The surface covered by this 74-residue minibinder comprised an exposed β-strand edge and the neighbouring helices and loops of its target, a bacterial methyltransferase type 11. All structures and binding effects described here were computed and would need confirmation by experiment.

Target sequence: MENKKNMKKFYDTIAEKYDFIFSLSDVQKNFFQKYITGKKVLDVGAATGNLSKFLKNEGYDVISIDINEKLIEQAREKNVDVKNLDMMRIDELRKFDTIINVGNTLPHLNSKDEIFLFLKKAYSQLENNGKLIIQLGRV

Starting binder sequence: DDFSIYIEWDDDEELDEDEELFAILTKNGKNKLVGPNGEEVEAESFEAEEDGDNLILRFPLPDGSTRTVTIRVN

A model of the two together, with the target as the first chain:
């Protein structure tokens, strides 16, 4: 199966135009401001850093991660530091008040076991009363 | 920190690719689903179950029903 190779090629191809294709709307901004708690935020799958940049400007202490180096380079050009870290390694980070996993990230994991393990890791990395905000859907 | 995740979403309605469903899971607290029209549903817990290629998340509701969401695993 070539889904992973095609997905990498797709994002590599569109990296320079990503912000034209996937912008952060006012509705999305309002959603995150409503549901985020505390100040320490992890943005999983941050891509070009649009959400992370918005949250940093609102005063949040944001750590941002992605694995696509071309998207990370686009974030750097906007002065957003996105770390190259696999979402399955978030247990190497500190704890957070809010962990955000949006942008269709869960369907890209390779198995149900990886999804379950990610959810357990994310839950363990939350402070008490911390929130995990997950985009869910069908592929 | 072992837990099971289940979410049942309206059985007769399938989400479009551009529609978003969010789960807000609170550590040691209540969980919330937020549907594509902004509908909020609060649940006391959640559980996850495998069904073939899918992960099924279930949110038991106070009225005794359960909301279910299917996470596709490909």

In the starting model, the binder's second strand paired with the target through backbone hydrogen bonds from binder residues 21, 23 and 25 to target Leu136, Ile134 and Leu132. Each mutant was made from, and compared with, the best design so far, termed the baseline.

## Mutant 1: K27E

Much weaker binding was computed for K27E. Binder Lys27, ending the second strand, had hydrogen-bonded to the backbone of target Tyr123 and Leu126; the mutant could not be placed reliably. Lysine probably suited the carbonyls exposed at this helix end, to which glutamate cannot donate hydrogen bonds.

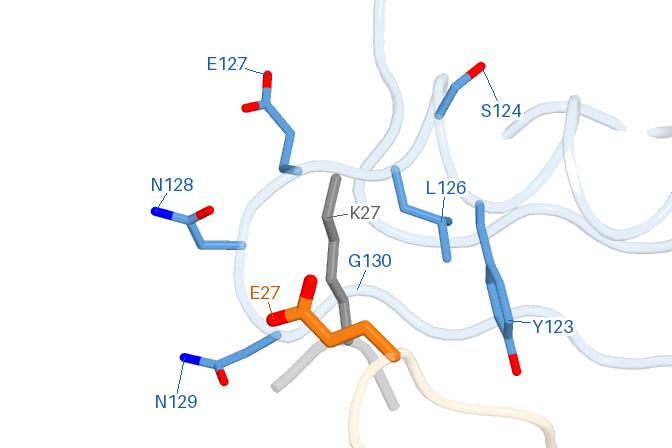
K27E near target Tyr123, Leu126 and Asn129, with the old side chain gray, the new one orange and target residues blue. These views use one predicted model apiece and draw its polar contacts as dashes; the discussion ignores those that don't recur across predictions.

## Mutant 2: L25E

The L25E mutant's predicted affinity appeared far lower than the baseline's. Binder Leu25 had both paired with and packed against target Leu132, and with glutamate no dependable binding mode emerged. Burying a charge against this nonpolar surface was the likely cost.

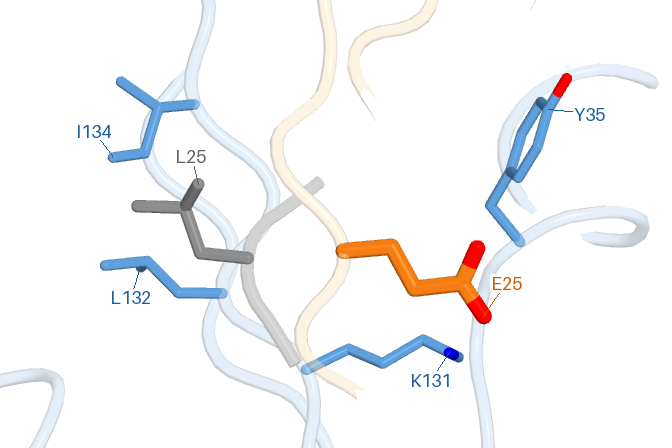
L25E laid onto the earlier design's pose, beside target Tyr35, Lys131, Leu132 and Ile134.

## Mutant 3: N54Y

With N54Y present, the binder's hold was predicted to stay about the same. Both side chains at this sixth-strand position only grazed target Lys112. A hydrogen bond appeared between binder Glu20 and target Gln135 without evident benefit, and the swap was not kept.

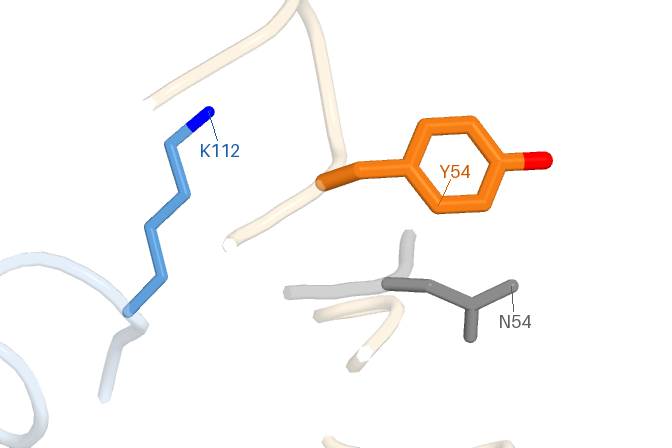
N54Y beside target Lys112.

## Mutant 4: F3L and F22L

The mutant carrying F3L and F22L gained predicted affinity and became the baseline. In the binder's N-terminal loop, Phe3 had made no lasting contact, whereas Leu3 formed a backbone hydrogen bond with target Pro107 and lay against it, Leu109, Asn110, Ser111 and Ile115. Binder Asp2 also engaged target Pro107 and His108.

On the second strand, binder Leu22 retained target Phe31 and Gln135 but lost Val102, while binder Val34 and Glu40 lost packing on target Tyr35. The newly seated loop plausibly outweighed these losses, although neither swap was tested alone.

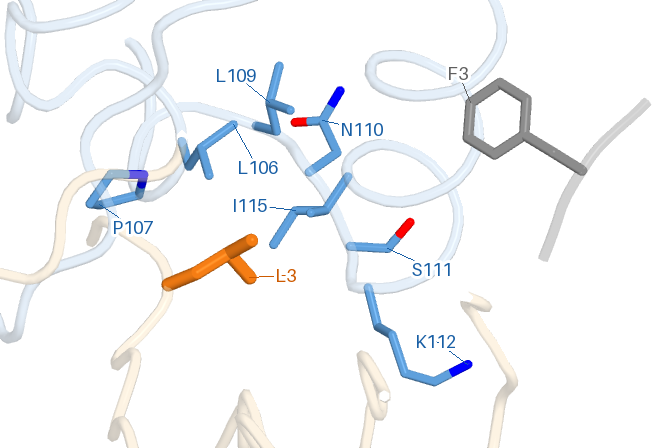
F3L near target Pro107, Asn110 and Ile115, with the old binder laid onto the new pose.

## Mutant 5: I5V

The modelled binding outlook for I5V was negative. Binder Ile5, on the first strand, had rested on target Leu106 and Pro107; valine merely brushed target Gly137 and Arg138. Binder Asp2 and Leu3 also lost their hydrogen bonds to the target, suggesting that isoleucine's extra carbon helped seat the whole N-terminus.

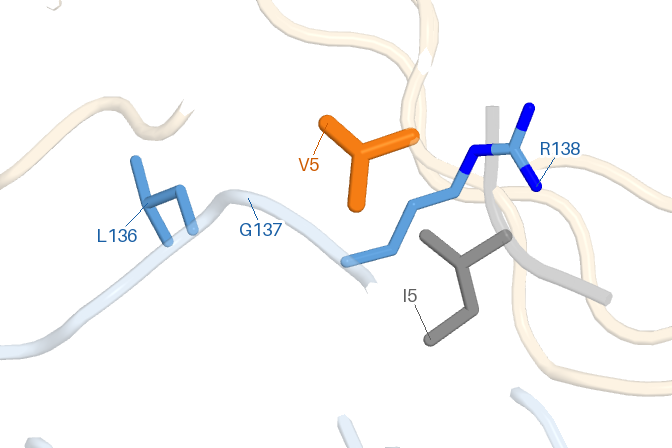
I5V near target Leu136, Gly137 and Arg138, with the old binder laid onto the new pose.

## Mutant 6: K27E

Put simply, K27E was predicted to make this baseline, too, stick far less tightly. No trustworthy pose replaced the one in which binder Lys27 bonded to the target backbone. The added N-terminal contacts apparently could not compensate, nor could removing the like-charge pairing with target Lys95.

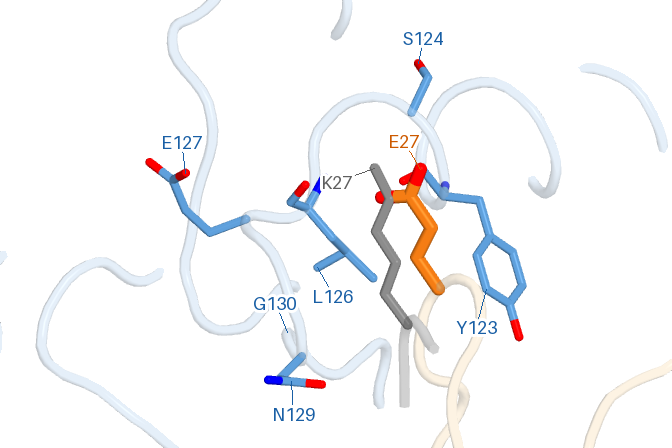
K27E beside target Tyr123, Ser124, Leu126 and Gly130.

## Mutant 7: L3V and N54D

For L3V with N54D, the computed binding was weaker. Binder Val3 kept only target Asn110 from leucine's broad footprint, and binder Asp2 disengaged. Binder Asp54, like asparagine, scarcely reached target Lys112. The contacts therefore pointed to the shorter residue 3, though the swaps were not separated.

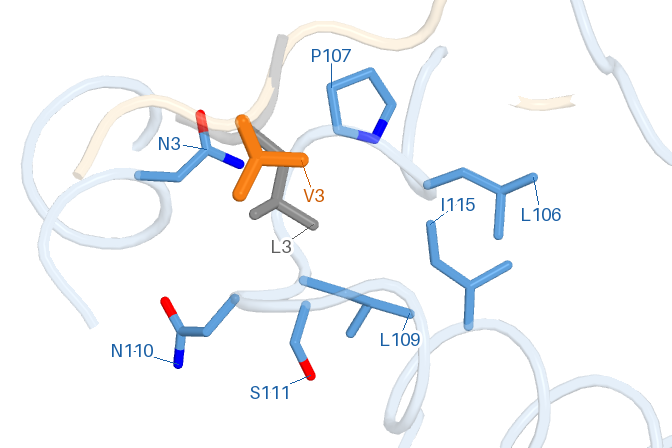
L3V among target Pro107, Leu109, Asn110 and Ile115.

## Mutant 8: E20L and N28E

With E20L and N28E together, modelled affinity seemed far below the baseline's. In the loops flanking the binder's second strand, Glu20 had lain against target Gln135, and Asn28 had hydrogen-bonded to target Tyr123 and Asn128. The mutant's placement was too uncertain to show which swap mattered.

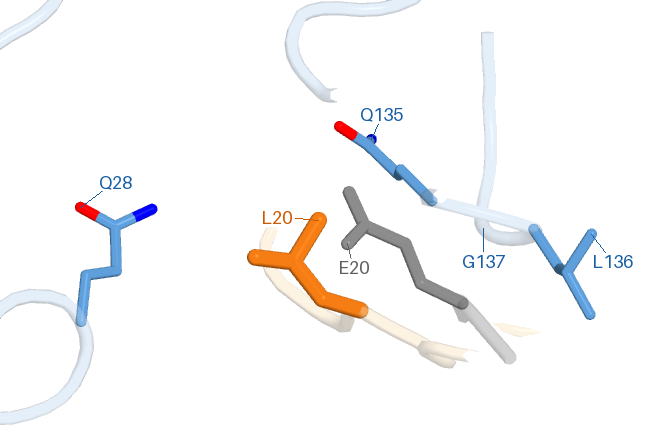
E20L near target Gln28, Gln135, Leu136 and Gly137.

## Mutant 9: K32M

Given K32M, the binder's grip was expected to hold roughly steady. On its third strand, Lys32 had packed against and hydrogen-bonded to target Tyr35, which methionine hardly touched. That interaction seemingly contributed little, and the baseline stood.

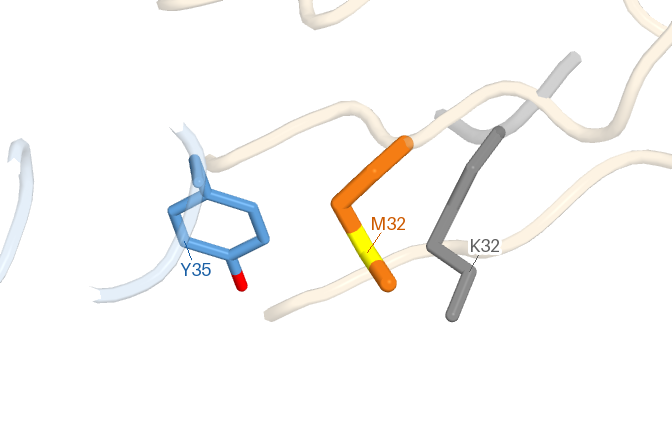
K32M beside target Tyr35.

## Mutant 10: I5T

The I5T mutant lost predicted affinity. Binder Thr5 found no stable partner in place of target Leu106 and Pro107, the pose shifted, and binder Asp2 and Leu3 again lost their hydrogen bonds. New packing on target Phe31, Tyr35 and Lys112 did not compensate. Like valine, threonine was probably too short, besides being polar.

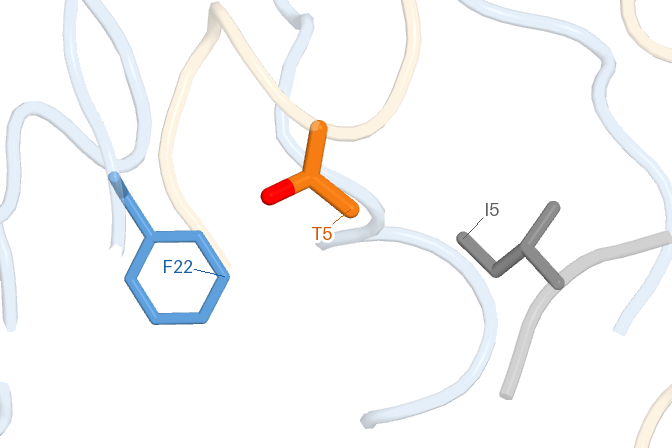
I5T with target Phe22, the old binder laid onto the new pose.

## Mutant 11: A23V

For A23V the computed binding outlook was positive, and the swap joined the baseline. Binder Val23 preserved the backbone pairing with target Ile134 and added packing on target Leu136, which binder Ile71 also reached. Binder Leu25 and Phe46 settled against target Tyr123, although binder Asn28 lost its bond there. Valine favors β-strands and plausibly filled nonpolar space left by alanine.

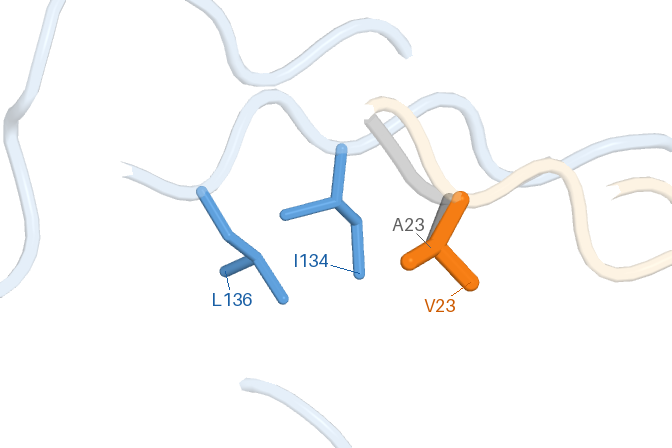
A23V beside target Ile134 and Leu136.

## Mutant 12: L25Y

In short, L25Y made the modelled binder stick much less tightly. Binder Tyr25 kept leucine's contacts with target Tyr123 and Leu132 and added Leu126. Elsewhere, however, binder Ile5 lost its backbone bond to target Val139, and binder Ile7 and Ile24 lost packing on target Leu136 and Phe31, respectively. The bulky ring may have wedged the surfaces apart.

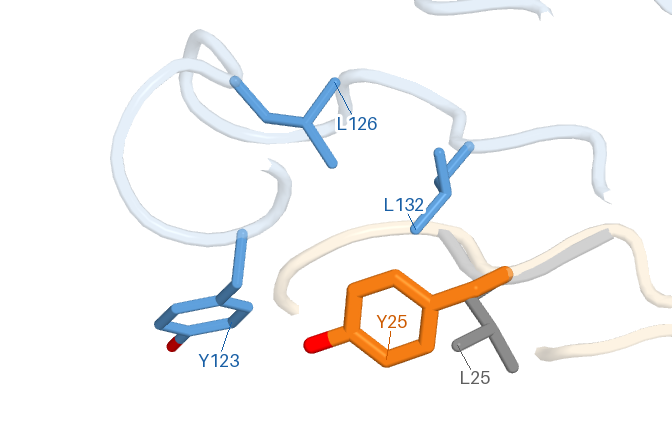
L25Y among target Tyr123, Leu126 and Leu132.

## Mutant 13: L21M

Essentially unaltered binding was computed for L21M, which was not retained. Binder Met21 kept the second strand's backbone bond to target Leu136 but lost leucine's packing there, while binder Asp2 gained packing on target His108. The backbone pairing may have mattered more than the side chain.

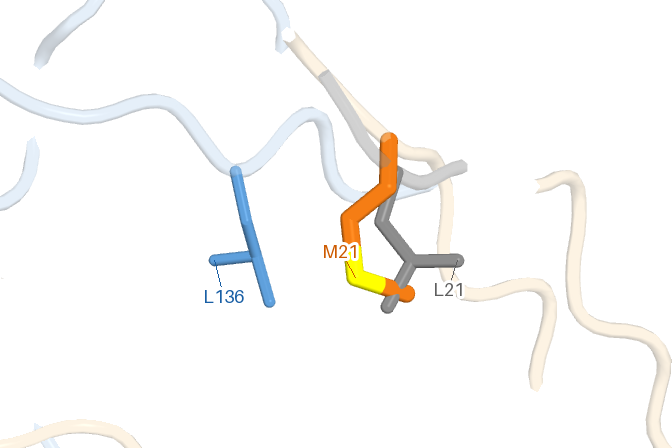
L21M beside target Leu136.

## Mutant 14: L25V

The predicted affinity of L25V appeared lower than the baseline's. Binder Val25 still paired with target Leu132 but no longer packed against it, and binder Phe46 lost target Tyr123. Taken with the glutamate and tyrosine mutants, this suggested a nonpolar space of about leucine's size.

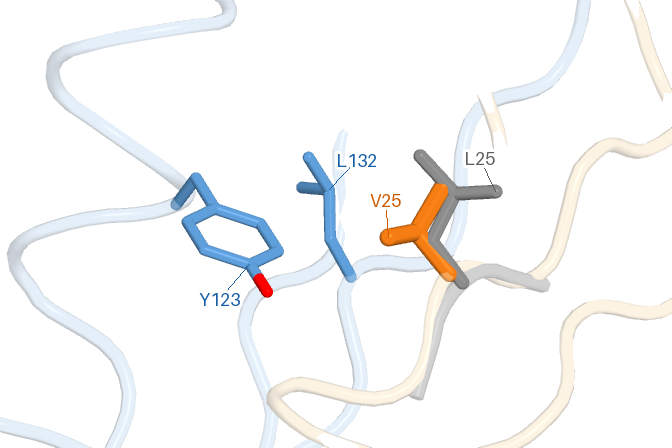
L25V beside target Tyr123 and Leu132.

## Mutant 15: A48I

With A48I in place, the binder's hold was predicted to tighten, and the swap was carried forward. Ala48, on the binder's fifth strand, had lacked a consistent contact; isoleucine reached target Phe116 and Leu119. It probably buried a hydrophobic helix face beyond alanine's reach.

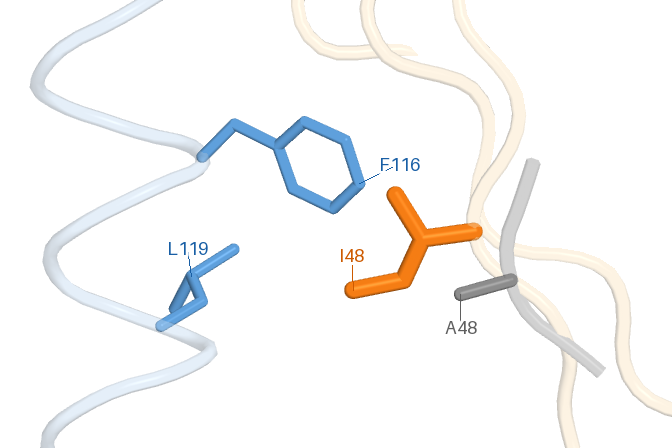
A48I beside target Phe116 and Leu119.

## Mutant 16: F46Y

The F46Y mutant roughly kept its predicted affinity, leaving the baseline unchanged. Either ring in this binder loop leaned on target Tyr123, and the added hydroxyl found no new partner on the target.

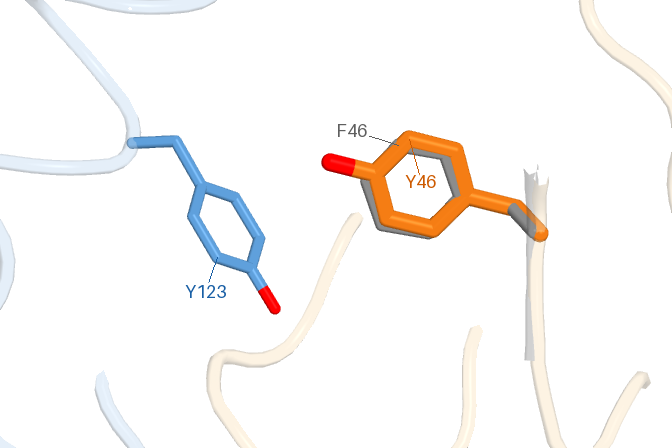
F46Y beside target Tyr123.

## Mutant 17: V34I and L55V

For V34I with L55V, the predicted outlook was favorable, and both entered the baseline. On the binder's third strand, Ile34 packed against target Tyr35, which valine had only skimmed. On the sixth, Val55 retained leucine's contacts with target Lys112, Ile115 and Phe116.

Binder Val23, Glu50 and Ile71 gained packing on target Leu136, Lys112 and Ile115, respectively, while binder Glu40 lost a salt bridge to target Lys34. A closer overall fit was plausible, but neither swap could be credited alone.

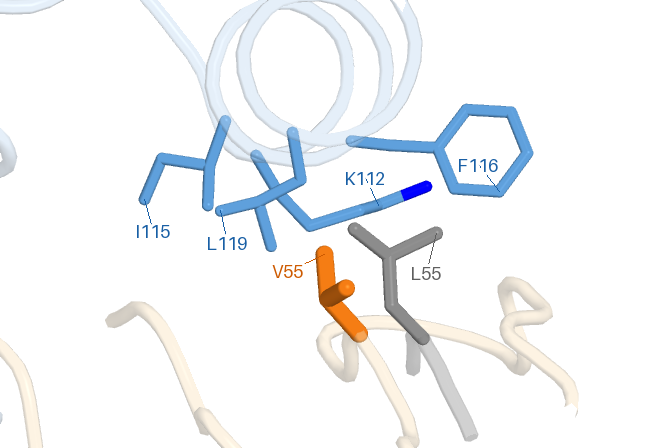
L55V among target Lys112, Ile115, Phe116 and Leu119.

## Mutant 18: N28D

Put simply, N28D left the modelled binder sticking about as before and was not adopted. This binder loop residue traded a hydrogen bond to target Asn128 for a backbone bond to target Tyr123, and binder Lys32 bonded to target Tyr35. The exchange appeared roughly even.

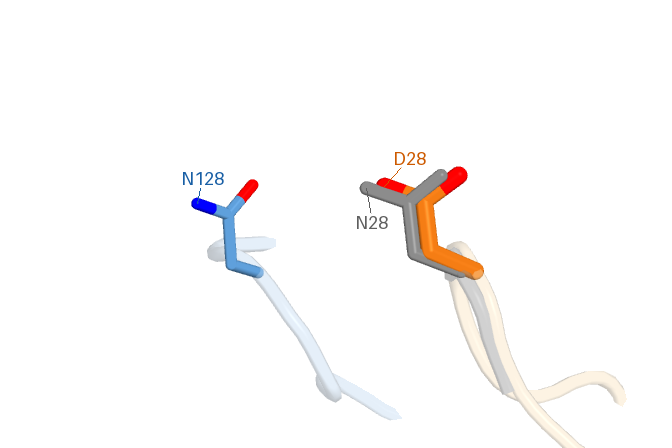
N28D beside target Asn128.

## The final design

The best design was mutant 17, which carried F3L, F22L, A23V, V34I, A48I and L55V. It was predicted to bind far better than the starting design, and its interface was modelled with confidence.

Final binder sequence: DDLSIYIEWDDDEELDEDEELLVILTKNGKNKLIGPNGEEVEAESFEIEEDGDNVILRFPLPDGSTRTVTIRVN

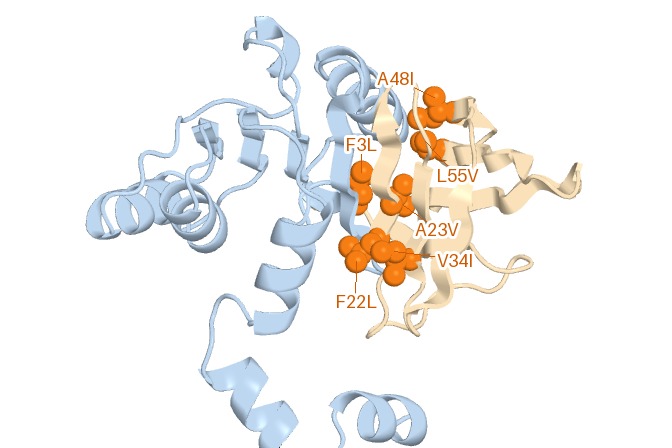
The final complex, with the target pale blue, the binder pale orange and side chains differing from the start as orange spheres.

## What the target favored

The predictions favored a binder strand paired along target Leu132 to Leu136, with nonpolar side chains of fitting size: valine at binder position 23 and leucine at 25. At its end, they favored binder Lys27 donating hydrogen bonds to the target backbone around Tyr123 to Leu126.

Around this strand, the better designs placed binder Leu3 and Ile5 against the target's Pro107 region, and binder Ile48 on target Phe116 and Leu119. Binder Ile34 and Val55 covered the flanking helices, though they, like Leu3, were supported only by paired swaps. Single swaps at binder positions 21, 28, 32, 46 and 54 made little predicted difference.

The models disfavored glutamate at binder position 25 or 27, tyrosine or valine at 25, shorter side chains at 5, and the combinations L3V with N54D and E20L with N28E.